A protein that binds here has to solve several chemical problems at once. The site is built largely from exposed strands and their connecting loops, so it offers backbone groups that want hydrogen-bonding partners. Between them lie greasy patches of valine and leucine, polar side chains, and isolated charges of both signs. A good binder must cover the grease, pair the charges and leave few polar groups unsatisfied. The target is bacterial peptide deformylase, the enzyme that removes the formyl group from the start of newly made proteins. The structures and the effects on binding described here are all computed; they are likely, but none has been tested by experiment.

Target, peptide deformylase: MTTYKSSQDWIAGIASQGVVTIGDPRLKAPTAAVDVIGEVEALLDEMVARLRALNGAGLAAPQIGASVKAVVVEVRKTDVFPDRPEHPLTQMVNPVILRHSEELVTDWEGCFSVPGLMGLVPRHQHIQVSYLDESGNTVTNDFHGYAARVVQHEVDHLAGVEFLNRMPSMDSITTVANYLTHHRP
Binder, starting design: GKSEKEARQQAHIVLARVSDEEPGMDAEEKIDLLESTFEMIMESEDDPTPDELVERVLARMEAEA

Folding the sequences together gives this model.
Amino acid sequence: MTTYKSSQDWIAGIASQGVVTIGDPRLKAPTAAVDVIGEVEALLDEMVARLRALNGAGLAAPQIGASVKAVVVEVRKTDVFPDRPEHPLTQMVNPVILRHSEELVTDWEGCFSVPGLMGLVPRHQHIQVSYLDESGNTVTNDFHGYAARVVQHEVDHLAGVEFLNRMPSMDSITTVANYLTHHRP
Amino acid sequence: GKSEKEARQQAHIVLARVSDEEPGMDAEEKIDLLESTFEMIMESEDDPTPDELVERVLARMEAEA
């Protein structure tokens, strides 16, 4: 999930980091569960490096052309979003959402794989996720609020689902420029 | 035999793979699958592969349906 300062920054970041965008069949290709954690160590390192270079909150392996079940999440405050609740780097292999709240929160999402556009997406306020961490430990963790939104967004990529598929209607679709001007608090 | 850490890794791999085959599982089913697969692995005298474990778990689920 993305944090854009401008449309030009967005386009430059996508191109420089080789992000796979909608319309490319790799975003819909089946993802394989990872049987041997050591085999994805280099991939996880690359995902983290690209996430940070993109100044994003989350990235999934299909977005850099790898059809495996791996996501990374790191929520950092940015100039554009100085009040964002931070969440430490969390690397998840084979993530499975075990349970979720009935409570939904609707908020704006953007994605590196959907260049230039944002929309309103309902997400569960709380999720419980089971995954393997980068050391191969099995972890069950709870995510709330914005972090839960980011994790759900990234896990959706592993099933070929984009935030556009989760929007109740296209009425809220907007350009990033218009988001920054008219919708950002 | 497999260590507890390895057995938990394998049980989780099975959960991830079975979740692709059975996308309609609810939370109780996922948790039961994870725990019962872990127990199956710890009790096993053979060293089943993830493919073999998935096959055993799917067969058990069908028998219990």
């Amino acid at each position: 999930m993305t944090t854009y300062k401008s449309s030009q920054d967005w386009i430059a970041g996508i191109a420089s980091q080789g992000v796979v965008t909608i319309g490319d069949p790799r975003l819909k290709a089946p993802t394989a569960a990872v049987d041997v954690i050591g085999e994805v160590e280099a991939l996880l390192d690359e995902m983290v490096a690209r996430l940070r270079a993109l100044n994003g909150a989350g990235l999934a392996a299909p977005q850099i052309g790898a059809s495996v079940k791996a996501v990374v999440v790191e929520v950092r405050k940015t100039d554009v979003f100085p009040d964002r609740p931070e969440h430490p780097l969390t690397q998840m292999v084979n993530p499975v959402i075990l349970r979720h709240s009935e409570e939904l929160v609707t908020d704006w999402e953007g994605c590196f794989s959907v260049p230039g556009l944002m929309g309103l997406v309902p997400r569960h306020q709380h999720i419980q996720v089971s995954y393997l961490d980068e050391s191969g430990n099995t972890v069950t963790n709870d995510f709330h609020g914005y972090a839960a939104r980011v994790v759900q967004h990234e896990v959706d990529h592993l099933a070929g689902v984009e935030f556009l598929n989760r929007m109740p209607s296209m009425d809220s679709i907007t350009t990033v420029a218009n988001y920054l001007t008219h919708h950002r608090p | 035999g497999k260590s507890e850490k390895e057995a938990r890794q394998q049980a989780h791999i099975v959960l991830a793979r079975v979740s692709d085959e059975e996308p309609g599982m609810d939370a109780e089913e996922k948790i039961d699958l994870l725990e019962s697969t872990f127990e199956m692995i710890m009790e096993s005298e053979d060293d089943p592969t993830p493919d073999e474990l998935v096959e055993r778990v799917l067969a058990r689920m069908e028998a219990e349906a």

The binder is a small three-helix protein. Helix 1 supplies most of the interface: Q9 and H12 lie over the target's L132 strand, L15 packs on the target's V96, and R17 and D20 form salt bridges with the target's D35 and K69. From helix 2, K30 reaches the target's V96, I97 and L98. Each design below changes the best design so far. If it is predicted to bind better, its substitutions are kept; otherwise they are dropped.

It seems that K5L/D20S, when placed in the starting design, is strongly unfavorable to predicted binding. K5 lightly touches the target's S135, G136 and N137, while D20 pairs with the target's K69. With both changed, the model finds no reliable placement for the binder. Serine has no charge to offer K69, which may contribute, but the two substitutions are not separated.

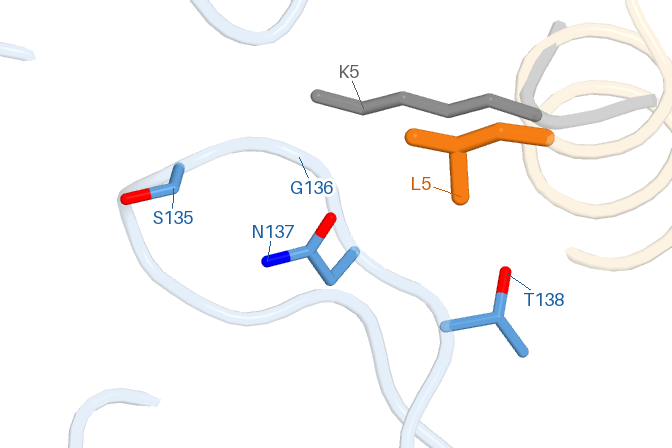
Close-up of K5L, laid onto the earlier design's pose, near the target's S135, G136, N137 and T138, with the old side chain gray, the new one orange and the target blue. The close-ups each come from a single predicted structure, whose polar contacts are dashed; the text counts only contacts that most of the models share.

Predicted affinity after Q9R/M42R stands below that of the best design so far. The side chain of Q9 hydrogen-bonds to the backbone of the target's G136 and packs on L132 and G136. R9 still packs on L132, but its hydrogen bond goes to the backbone of the target's D35 instead. One polar contact is exchanged for another, perhaps with no net gain. Residue 42 has no steady contact in either form.

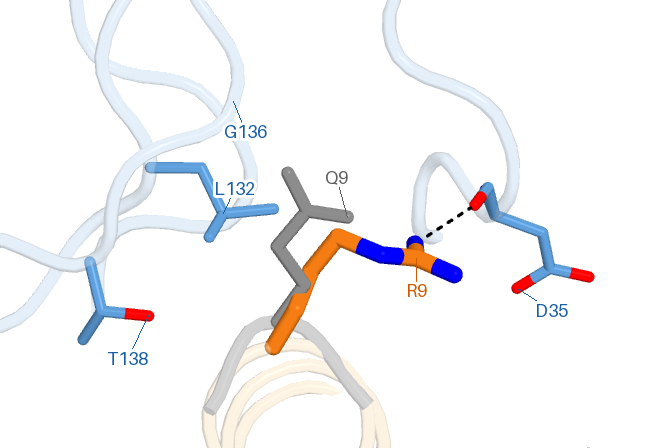
Close-up of Q9R, with the target's D35, L132, G136 and T138.

A change is made to the binder: K5M/R8E. The predicted outcome for binding is a decline. M5 loses the light contacts that K5 had with the target's loop. E8, by contrast, gains a hydrogen bond to the target's T138, where R8 only grazed it. An added hydrogen bond therefore does not guarantee a better design, and the contacts do not show which substitution costs more.

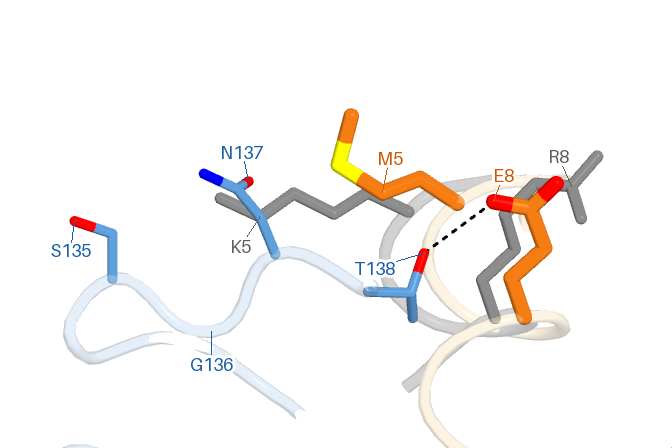
Close-up of K5M and R8E, with the target's S135, G136, N137 and T138.

The next variant carries K2L/H12L, and its predicted verdict is stabilizing for binding. H12 hydrogen-bonds to the target's S130 and to the backbone of N94, and packs on N94, S130, Y131 and L132. L12 gives up both hydrogen bonds but keeps all the packing. A plausible reading is that a greasy side chain suits the neighborhood of L132 better. K2L touches nothing steadily, though its share is untested. Both substitutions are carried forward.

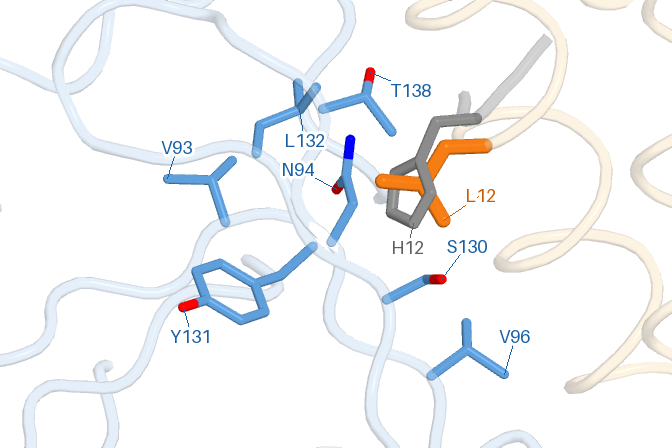
Close-up of H12L, with the target's V93, N94, V96, S130, Y131, L132 and T138.

K5F/Q9N is evaluated for its effect on binding to the target, and the modelled call is strongly unfavorable. The contacts do not explain this. F5 packs on the target's G136 and N137 just as K5 does, and N9 keeps the packing on L132 and the hydrogen bond to the backbone of G136 while adding hydrogen bonds to T138. What they do show is that a full list of contacts can accompany a poor prediction.

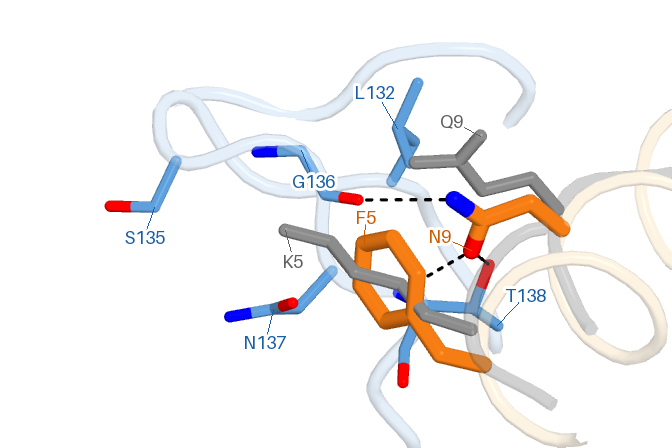
Close-up of K5F and Q9N, with the target's L132, S135, G136, N137 and T138.

It seems that Q9R/L33V, when placed in the best design so far, is inconsequential for predicted binding. R9 again trades the hydrogen bond to the backbone of G136 for one to the backbone of D35, both on the target, and keeps its packing on L132. Residue 33 lies on helix 2 without steady target contact, before or after.

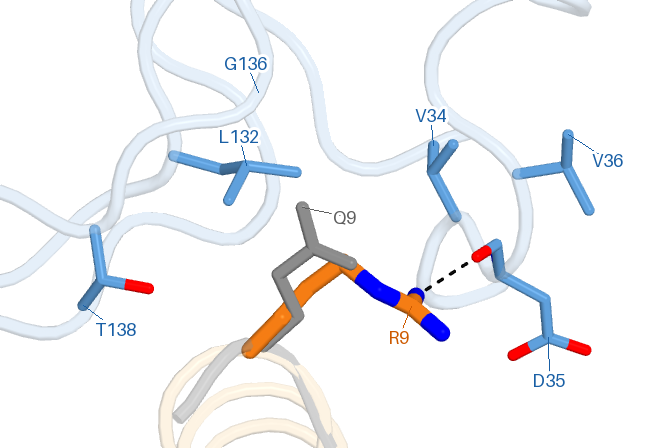
Close-up of Q9R, with the target's V34, D35, V36, L132, G136 and T138.

Predicted affinity after S3T/Q9R stands below that of the best design so far. R9 makes the same exchange of hydrogen bonds, and K5 no longer packs on the target's N137. Residue 3, in the loop before helix 1, has no steady target contact as serine or threonine. The lost K5 packing might matter, but the evidence is thin.

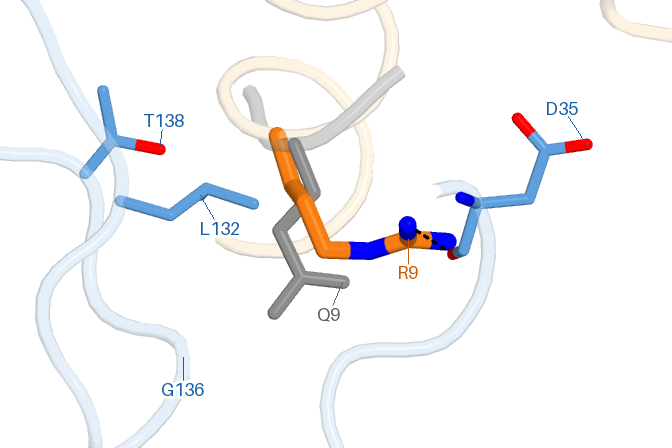
Close-up of Q9R, with the target's D35, L132, G136 and T138.

A change is made to the binder: Q9R/M42R, now alongside L2 and L12. The predicted outcome for binding is no change. This pair was predicted to be harmful in the starting design, so its effect depends on the surrounding sequence. R9 bonds to the backbone of the target's D35 as before, and K5 again loses N137. That loss alone therefore does not dictate a decline.

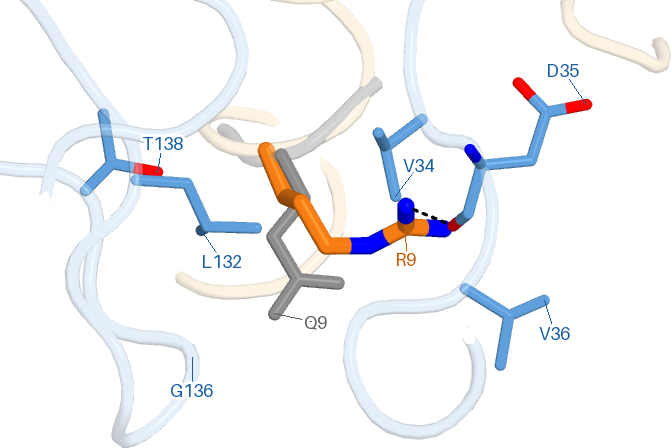
Close-up of Q9R, with the target's V34, D35, V36, L132, G136 and T138.

The next variant carries I41V/P50V, and its predicted verdict is neutral for binding. I41 has no steady target contact, and neither does V41. P50, on helix 3, only grazes the target's D35, and V50 loses even that. With so little contact at stake, a flat result is unsurprising.

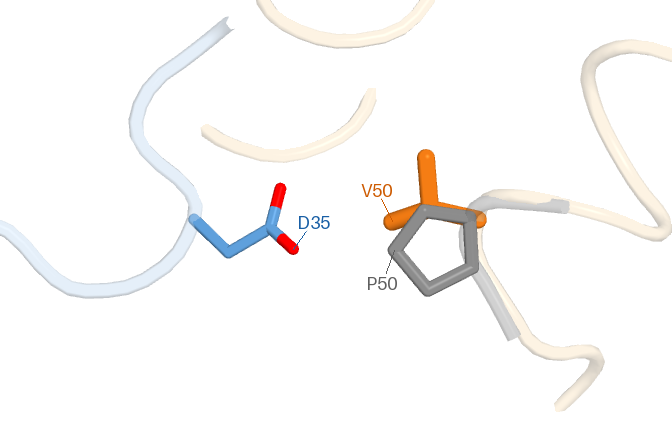
Close-up of P50V, with the target's D35.

Q9R/P50V is evaluated for its effect on binding to the target, and the modelled call is unfavorable. R9 moves its hydrogen bond from the backbone of G136 to that of D35, V50 still grazes D35, and two contacts elsewhere vanish: K5 with the target's N137 and I13 with its D35. The thinner packing may contribute, though neither substitution is tested alone.

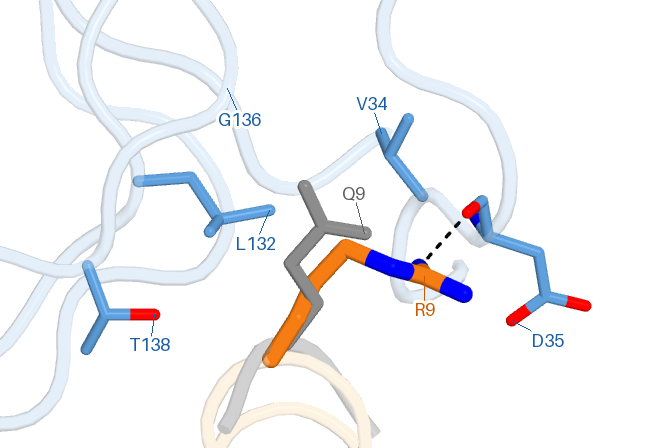
Close-up of Q9R, with the target's V34, D35, L132, G136 and T138.

It seems that R8M/P50Y, when placed in the best design so far, is strongly unfavorable to predicted binding. Both original residues make only slight contact, R8 with the target's T138 and P50 with its D35, yet the model can no longer place the binder with confidence. Those small contacts cannot account for so large an effect, and its cause stays open.

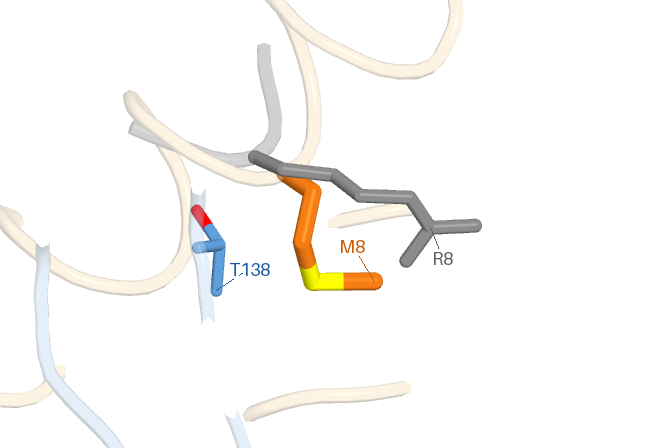
Close-up of R8M, with the target's T138.

Predicted affinity after D20Q/A27L stands far below that of the best design so far. D20 forms a salt bridge with the target's K69, and the small A27 packs on the target's R99. No trustworthy pose emerges for the variant. Glutamine is polar but uncharged, so the salt bridge cannot form; leucine's extra bulk beside R99 may also be a problem.

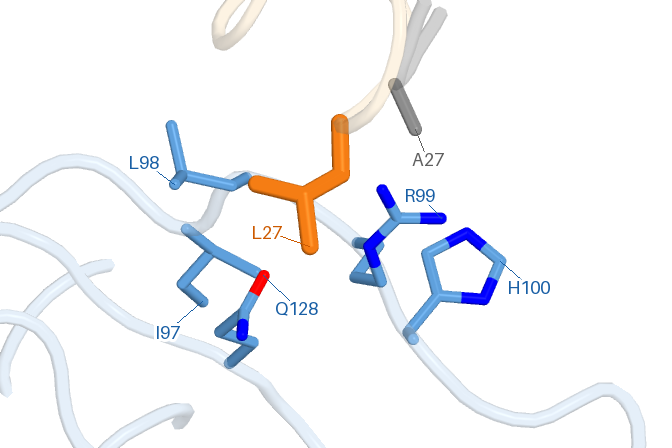
Close-up of A27L, laid onto the earlier design's pose, with the target's I97, L98, R99, H100 and Q128.

A change is made to the binder: D20Q/K30M. The predicted outcome for binding is a large decline. Here D20Q is joined by the loss of K30, whose side chain hydrogen-bonds to the backbone of the target's I97 and packs on L98. Methionine could still pack, but it cannot replace that hydrogen bond. Once more the modelled binder has no dependable position, so the two losses cannot be weighed separately.

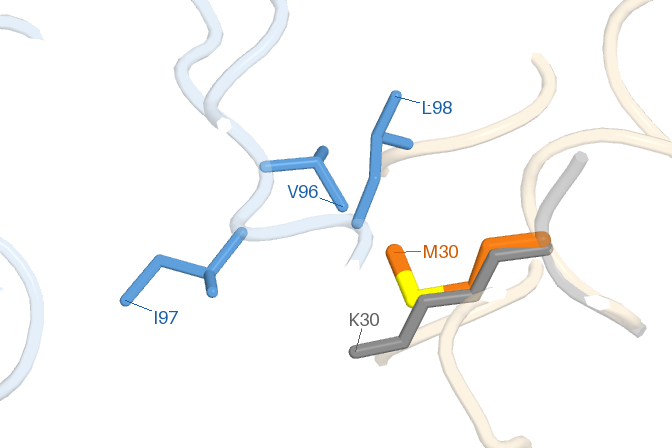
Close-up of K30M, laid onto the earlier design's pose, with the target's V96, I97 and L98.

The next variant carries R8T/L15W, and its predicted verdict is strongly destabilizing for binding. L15 packs on the target's V96, while R8 only brushes T138. The model loses its grip on the binding pose. Tryptophan is greasy like leucine but much larger, and may not fit in the same space.

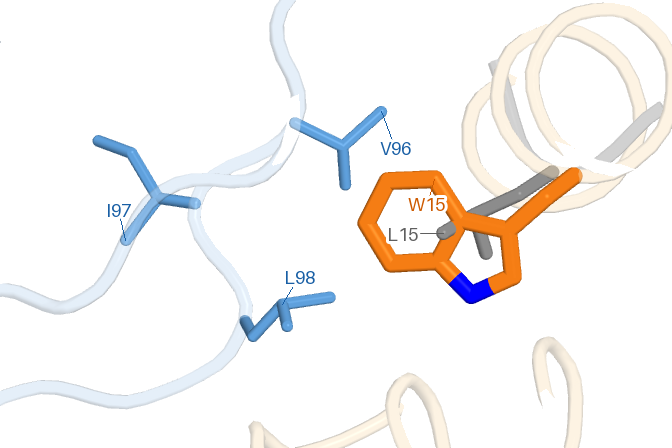
Close-up of L15W, laid onto the earlier design's pose, with the target's V96, I97 and L98.

I13M/L34F is evaluated for its effect on binding to the target, and the modelled call is favorable. I13 packs on the target's D35; M13 spreads lighter contacts over A33, V34, D35 and N94. L34 only brushes the target's S130, whereas F34 packs on T138. Q9, A16 and K30 also gain packing, on G136, N94 and V96. The larger aromatic ring may help by covering more surface, but the pair is not separated. Both substitutions join L2 and L12 in the best design so far.

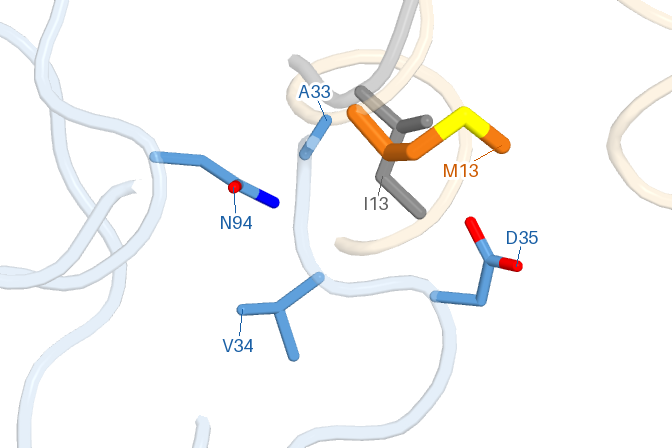
Close-up of I13M, with the target's A33, V34, D35 and N94.

It seems that Q9V/R17N, when placed in the best design so far, is strongly unfavorable to predicted binding. V9 keeps packing on the target's L132 but loses the hydrogen bond to the backbone of G136. N17 loses the salt bridge with D35 and merely skims A33 and K69. F34 also leaves T138. Valine cannot hydrogen-bond through its side chain and asparagine carries no charge, so both substitutions plausibly hurt.

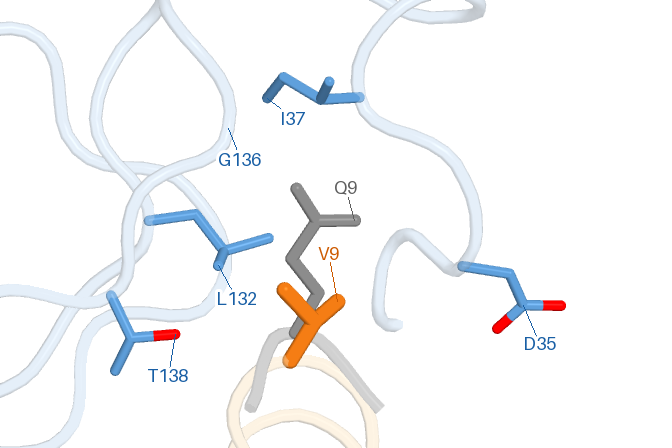
Close-up of Q9V, with the target's D35, I37, L132, G136 and T138.

Predicted affinity after R8L/L12M stands level with that of the best design so far. L8 touches the target's T138 as lightly as R8 does. M12 keeps the packing on N94, S130, Y131 and L132 and adds V96. Methionine, like leucine, is greasy and flexible, which may be why it serves about equally well here.

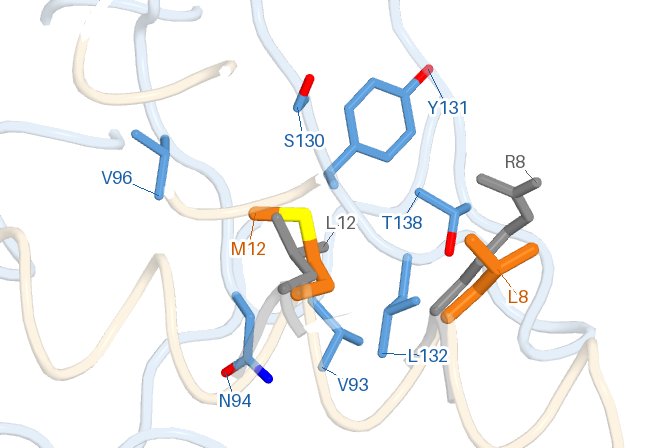
Close-up of R8L and L12M, with the target's V93, N94, V96, S130, Y131, L132 and T138.

A change is made to the binder: L12I/M13I. The predicted outcome for binding is a large decline. I12 keeps L132 and gains T138 but loses the target's N94, S130 and Y131. I13 packs on D35, as it did in earlier designs. K5 and Q9 both lose their packing on G136. Isoleucine is as greasy as leucine but differently shaped, which may explain the poorer coverage at position 12, although M13I could share the blame.

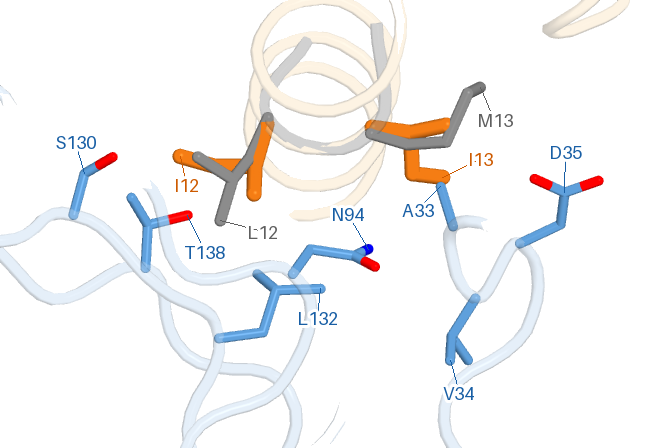
Close-up of L12I and M13I, with the target's A33, V34, D35, N94, S130, L132 and T138.

The overall best is therefore the starting design with K2L, H12L, I13M and L34F, and it is predicted to bind better than the start.

Final design: GLSEKEARQQALMVLARVSDEEPGMDAEEKIDLFESTFEMIMESEDDPTPDELVERVLARMEAEA

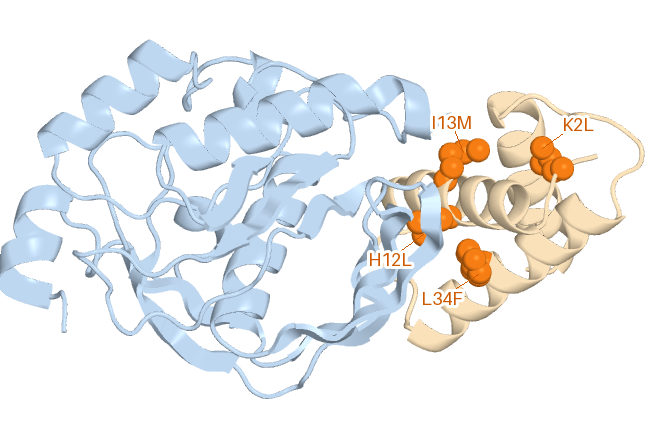
The whole final complex, with the target pale blue, the binder pale orange and the side chains that differ from the start shown as orange spheres.

The predictions favor a binder whose first helix carries most of the interface, with helix 2 in support. Position 12 wants a flexible greasy side chain over the target's N94, S130, Y131 and L132: leucine and methionine both do well, while isoleucine appears only in a poor pair. Position 15 calls for a mid-sized greasy residue on V96, and tryptophan is a risk. Position 9 is best left as glutamine, bonded to the backbone of G136; arginine is neutral at best, and asparagine and valine appear only in much weaker designs.

Charge matters at the edges. An acid at position 20 faces the target's K69, and every design that neutralizes it fares far worse, though always with a second change. R17 answers D35, and K30 reaches the backbone of I97; replacing either is likewise discouraged, but never tested alone. Lysine at position 5 outlasts leucine, methionine and phenylalanine, again only in pairs. Methionine at 13 and phenylalanine at 34 are favored together, without proof of which matters more. Above all, avoid trading away a charge or a well-placed hydrogen bond unless, as with H12L, greasy packing remains to make up for it, and do not judge a design by its number of contacts alone.